The binder, an antibody Fv, covers a helix, the loop after it and neighbouring strands on an LSM domain-containing protein from Lentilactobacillus.

Target: MTTTSSQFISVLMKAFLHKQMVSVELTDSHLSGSVIGIRDSQLFLQTLDKQITKIPLDQIKSAKVL

Starting binder: VH: EVQLVESGGGLVQPGGSLRLSCAASGFTFSSYSMSWVRQAPGKGLEWVSLISDGLDFTYYADSVKGRFTISRDNSKNTLYLQMNSLRAEDTAVYYCARLATVGGTSYFDVWGQGTLVTVSS VL: DIQMTQSPSSLSASVGDRVTITCQASQDIDSYLNWYQQKPGKAPKLLIYDASTLHTGVPSRFSGSGSGTDFTFTISSLQPEDIATYYCQQVDDIPFTFGQGTKVEIK

A model of the two together, with the target as the first chain:
Amino acid sequence: MTTTSSQFISVLMKAFLHKQMVSVELTDSHLSGSVIGIRDSQLFLQTLDKQITKIPLDQIKSAKVL
Amino acid sequence: EVQLVESGGGLVQPGGSLRLSCAASGFTFSSYSMSWVRQAPGKGLEWVSLISDGLDFTYYADSVKGRFTISRDNSKNTLYLQMNSLRAEDTAVYYCARLATVGGTSYFDVWGQGTLVTVSS
Amino acid sequence: DIQMTQSPSSLSASVGDRVTITCQASQDIDSYLNWYQQKPGKAPKLLIYDASTLHTGVPSRFSGSGSGTDFTFTISSLQPEDIATYYCQQVDDIPFTFGQGTKVEIK
């Protein structure tokens, strides 16, 4: 589910709590994966290759549960 | 047999500190998020804190934020709650609970027996 | 924070009676609702998750229904061992809030 920018953090937190997959929209790309957590204004996302990517929250334009 | 056993409760004065422990057995401890849930005498259940599996992300109820610290030692299969600046309203039985996640939702499927913390002058 | 309101706070019923407990959320929580049983002096025990799914080993006399804000928990035929306090819990958002509980007694 895609929401307005002010609400995407709650989408990410719910996905973290329930181990749901998400897609996040960045300026030039999209990333999909499992939310590992949110810390220090960064999203920790584990992509399908099992790599953990740190994404600054201010670079996220939208997020949705897959 | 999956089991959680709390310890470390007792009588403490306001402003004091206690550290609770929860020993886990019968499952892969490091694979589960864990929580503390408390219950004041004669009252209902109150969620206190959660620590994630993996990178140990932590979350707290507002009533304890800044005073309590949840932590885990996966090599010892043990969950901890460090409680500082204790107040009378922290008096409760403290339960350790395992958070299970199935089908995109979560629930506390295993609970310990609880340990009593009494904060009194 | 999401508030959970249970009704009634207590009830008394005979063995074999149908018992119904309701739980209302202060906002839409979809089906992110669980039900727990707590017997005196014991830890809570999970009965139902995702509003209506029975946890493994839970007797079929227990059931749950609802979505959004209004949820119902039912014991189809009350048994002596069902004397307990029952709690709903939302897991839509942190903090994971519980209802205040419903104490069920036998007449």

All structures and binding effects here come from computation, not measurement. Numbering runs sequentially along each chain. Binder residues are marked heavy or light, and unmarked residues are the target's. The parent is the best design so far.

## Mutant 1

Heavy Y59, in CDR-H2, rests on M13 and F16. Does heavy Y59->F retain, exceed or fall short of the parent's binding?

Prediction: It retains it, and the parent stays. The ring still meets M13, while heavy F57 takes up F16. The hydroxyl seems dispensable.

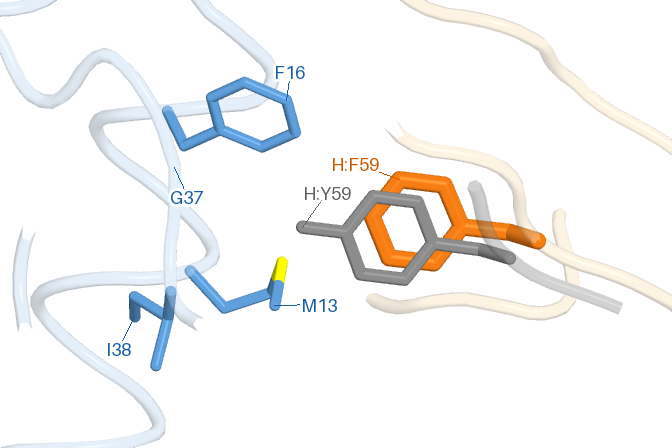
Heavy Y59->F beside M13, F16, G37 and I38, with the old side chain gray, the new orange and the target blue. The close-ups each come from a single predicted structure, whose polar contacts are dashed; the text follows the consensus of the predictions, so the two can differ.

## Mutant 2

Heavy L55 touches I36, and its backbone hydrogen-bonds to R39. After heavy L55->N, how well does the antibody bind?

Prediction: Probably about as well as before, so the parent stays. Asparagine makes no lasting contact, and heavy F57 trades several strand contacts for M13. These losses leave the tie unexplained.

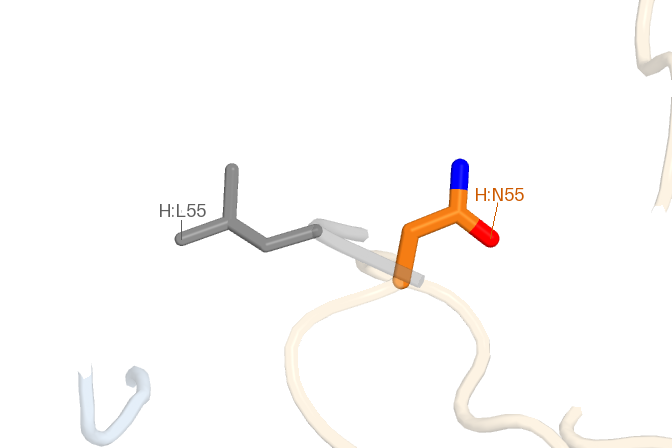
Heavy L55->N, with the old binder overlaid on the new pose and no target residue near enough to draw.

## Mutant 3

Heavy G54 makes no stable contact. Light V91, in CDR-L3, meets H18 through packing and a backbone hydrogen bond. Are heavy G54->M and light V91->S together enhancing, neutral or detrimental?

Prediction: Enhancing, and both carry forward. Methionine reaches I36, plausibly burying more hydrophobic surface. Serine only grazes H18, which gains backbone bonds from heavy G104 and light D92. Neither change can be credited alone.

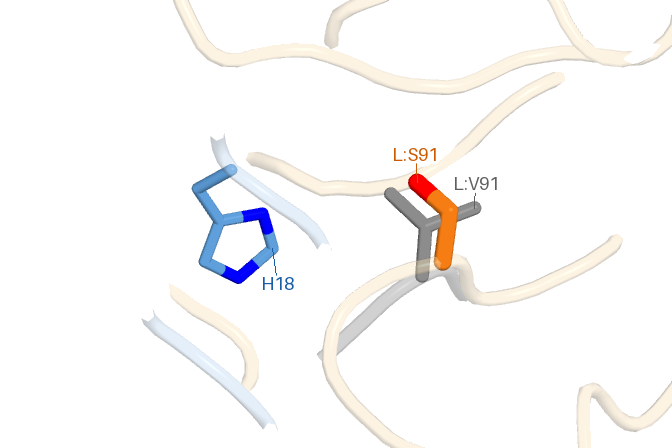
Light V91->S beside H18.

## Mutant 4

Heavy L50 just brushes F16. Does heavy L50->I make the binder stick better?

Prediction: No, binding stays roughly level, and the parent stands. Isoleucine has no steady partner, but there was probably little contact to lose.

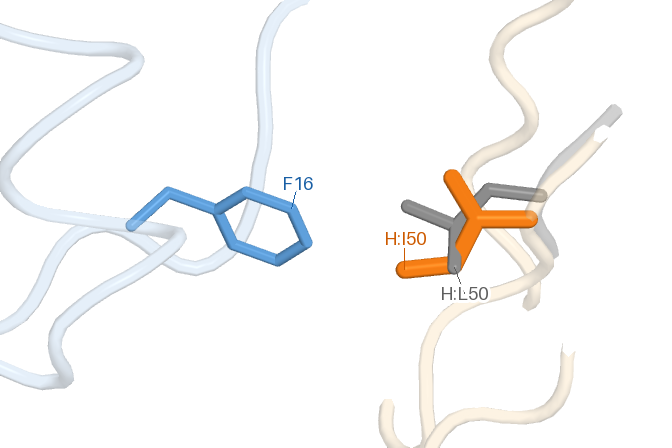
Heavy L50->I beside F16.

## Mutant 5

Heavy F57 lies across I36, G37, I38, R39 and F44, and light D93 touches K14. Would I regret ordering heavy F57->I with light D93->W?

Prediction: Not really; binding is about unchanged, and the parent stays. Isoleucine keeps all those partners except I38, while tryptophan lies against S10 and M13. The strands may not need an aromatic ring, though the two effects could cancel.

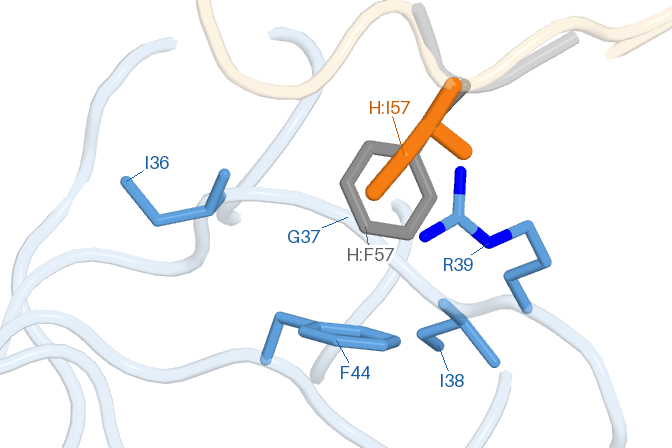
Heavy F57->I beside I36, G37, I38, R39 and F44.

## Mutant 6

Heavy Y59 touches M13, the heavy G104 backbone bonds to H18, and light I94 meets M13 and L17. Do heavy Y59->E, heavy G104->H and light I94->F favour or disfavour binding?

Prediction: They disfavour it and are dropped. All three keep their partners, and histidine adds a bond to the H18 backbone, but heavy F57 loses I36, R39 and F44. Charge beside nonpolar M13, or added bulk, may be responsible.

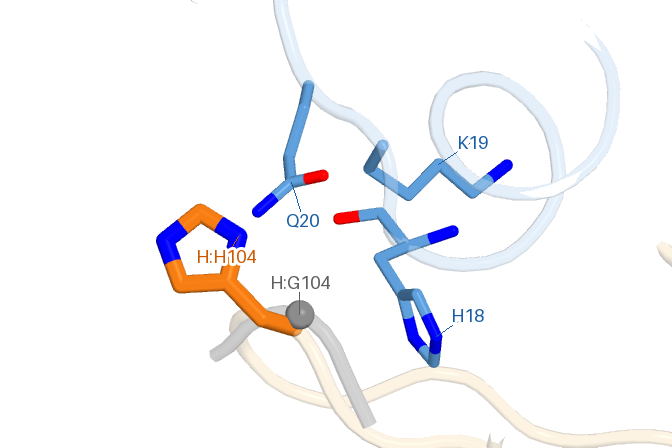
Heavy G104->H beside H18, K19 and Q20.

## Mutant 7

Light D93 sits against K14. Does light D93->N retain, exceed or fall short of the parent's binding?

Prediction: It exceeds it and becomes the parent. Asparagine hydrogen-bonds to S10, and heavy L50 settles onto F16. Unlike aspartate, the amide can donate hydrogen bonds, which may suit this end of the helix.

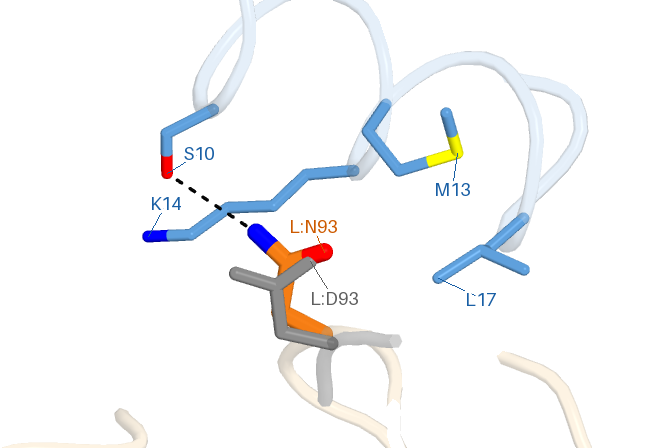
Light D93->N beside S10, M13, K14 and L17.

## Mutant 8

Heavy F57 covers the strand patch around I38, while heavy T105, in CDR-H3, skims H18. After heavy F57->A and heavy T105->S, how well does the antibody bind?

Prediction: Probably less well, so the parent stays. Alanine only grazes I38, serine has no stable contact, and the salt bridge from heavy D53 to K19 disappears. Uncovering the strands is a likely cost, though the changes are not separated.

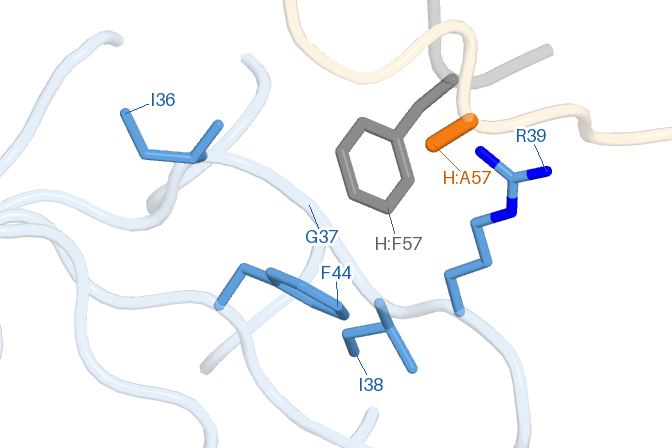
Heavy F57->A beside I36, G37, I38, R39 and F44.

## Mutant 9

Heavy L50 touches F16, heavy F57 covers the strands, and heavy S106 hydrogen-bonds to H18. Are heavy L50->A, heavy F57->Y and heavy S106->T together enhancing, neutral or detrimental?

Prediction: Strongly detrimental, and all are dropped. The mutant has no reliable modelled placement, so its contacts cannot explain the result or single out a change.

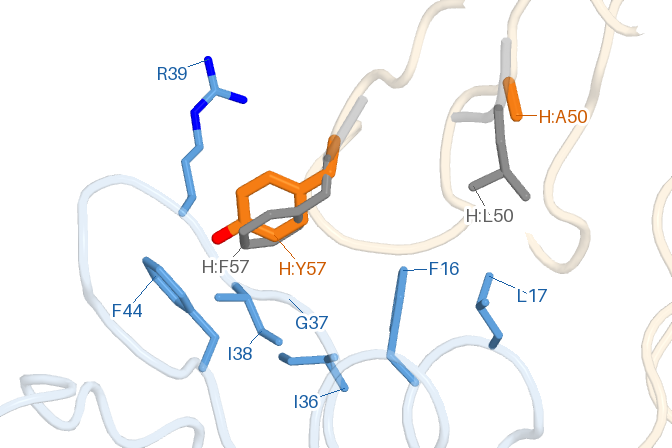
Heavy F57->Y and heavy L50->A beside F16, L17, I36, G37, I38, R39 and F44.

## Mutant 10

Heavy F57 spans I36 to R39 and reaches F44. Does heavy F57->G make the binder stick better?

Prediction: No, binding is far worse, and the parent stands. Glycine holds nothing, and heavy L50 and heavy Y59 both lose F16. This lone change suggests that a side chain here covers the strands and supports nearby packing.

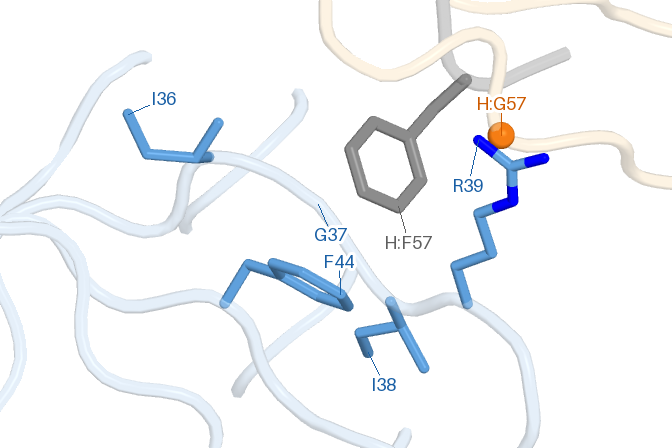
Heavy F57->G beside I36, G37, I38, R39 and F44.

## Mutant 11

Light I94 nestles against M13 and L17. Would I regret ordering light I94->P?

Prediction: Probably; binding gets much worse, and the parent stays. Proline touches M13, K14 and L17, but the binder shifts, breaking the heavy D53 bridge to K19 and the heavy L55 bond to R39. Proline's constrained backbone may reshape CDR-L3.

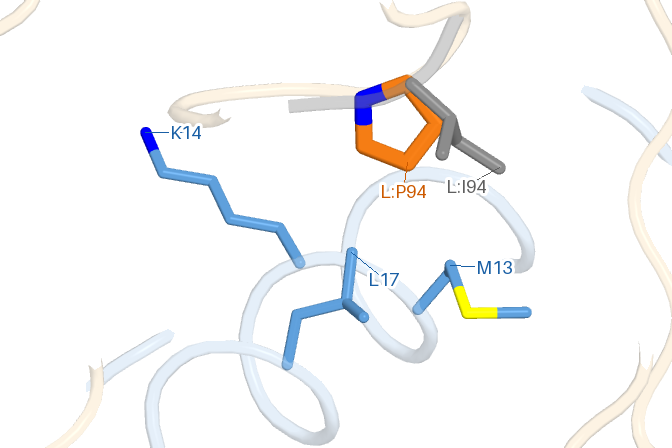
Light I94->P beside M13, K14 and L17, with the old binder overlaid on the new pose.

## Mutant 12

Heavy S33, in CDR-H1, makes only glancing contact with F16. Does heavy S33->I favour or disfavour binding?

Prediction: It favours binding and carries forward. Isoleucine presses against F16 and K19, probably filling space between the aromatic ring and lysine's hydrocarbon stem.

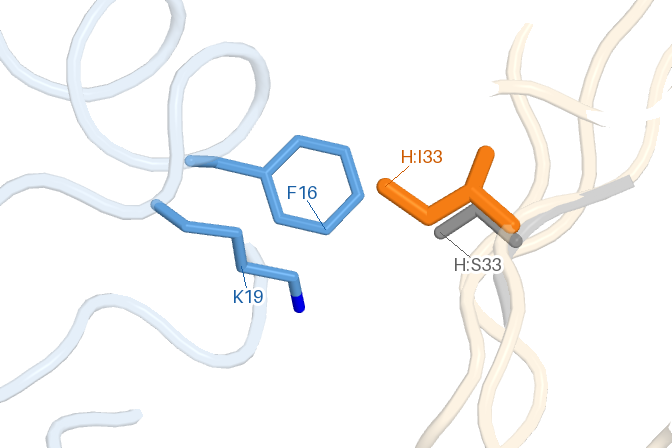
Heavy S33->I beside F16 and K19.

## Mutant 13

Heavy L50 now rests on F16. Does heavy L50->I retain, exceed or fall short of this parent's binding?

Prediction: It retains it, and leucine stays. Isoleucine only brushes F16 and L17, so close packing from this position appears optional.

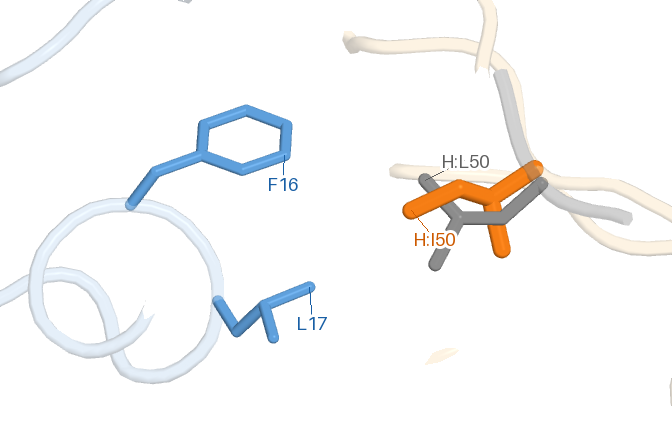
Heavy L50->I beside F16 and L17.

## Mutant 14

Heavy F57 covers the strands, heavy T101 touches K19, and heavy Y107 has no regular partner. After heavy F57->I, heavy T101->S and heavy Y107->E, how well does the antibody bind?

Prediction: Probably better than before, and all three are kept. Isoleucine holds I36, G37, R39 and F44, while heavy L55 gains F44 and I52, perhaps using the freed room. Serine keeps K19 and bonds to the H18 backbone, and glutamate makes no steady contact. The gain belongs to the set.

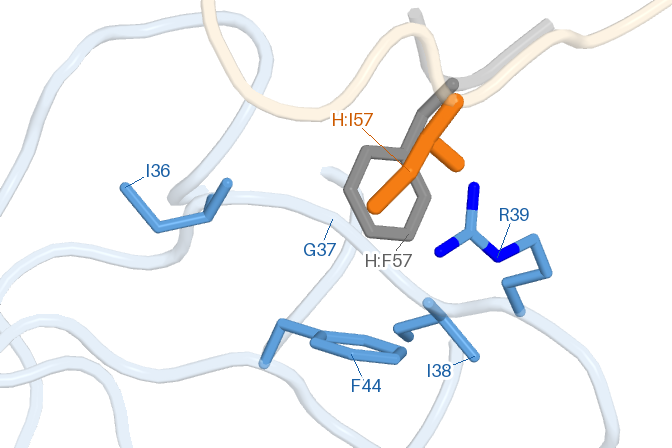
Heavy F57->I beside I36, G37, I38, R39 and F44.

## Mutant 15

Heavy S106 hydrogen-bonds to the L17 backbone. Is heavy S106->Y enhancing, neutral or detrimental?

Prediction: Detrimental, so the parent stays. Tyrosine leans on L17 without that bond. Heavy L50 and heavy S52 lose F16, and heavy I33 loses its packing against K19, suggesting that the ring crowds the site.

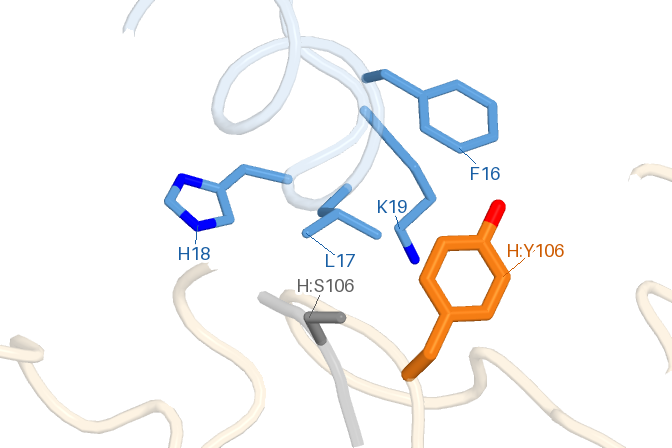
Heavy S106->Y beside F16, L17, H18 and K19.

## What the target wants

Mutant 14 is the best design, predicted to bind far better than the start, with a confidently modelled interface.

Final binder: VH: EVQLVESGGGLVQPGGSLRLSCAASGFTFSSYIMSWVRQAPGKGLEWVSLISDMLDITYYADSVKGRFTISRDNSKNTLYLQMNSLRAEDTAVYYCARLASVGGTSEFDVWGQGTLVTVSS VL: DIQMTQSPSSLSASVGDRVTITCQASQDIDSYLNWYQQKPGKAPKLLIYDASTLHTGVPSRFSGSGSGTDFTFTISSLQPEDIATYYCQQSDNIPFTFGQGTKVEIK

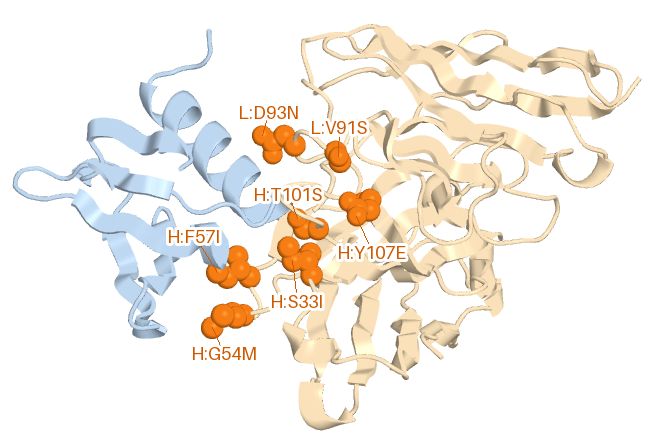
The final complex, with the target pale blue, the binder pale orange and changed side chains as orange spheres.

The predictions favour hydrophobic cover on two patches. On the strands, heavy position 57 needs a sizeable nonpolar side chain, isoleucine or phenylalanine, with heavy M54 and heavy L55 alongside, although the latter tolerates asparagine. On the helix, heavy I33 meets F16, an aromatic at heavy 59 meets M13, and light I94 and light F96 meet L17.

Around these patches, they favour compact polar residues. Heavy S101 and heavy S106 bond to the backbone at H18 and L17, and neutral light N93 lies beside K14. Heavy D53 and light D92 pair with K19 and K14, though neither is varied here.

The modelling argues against glycine and probably alanine at heavy 57, proline at light 94, and a bulky ring at heavy 106.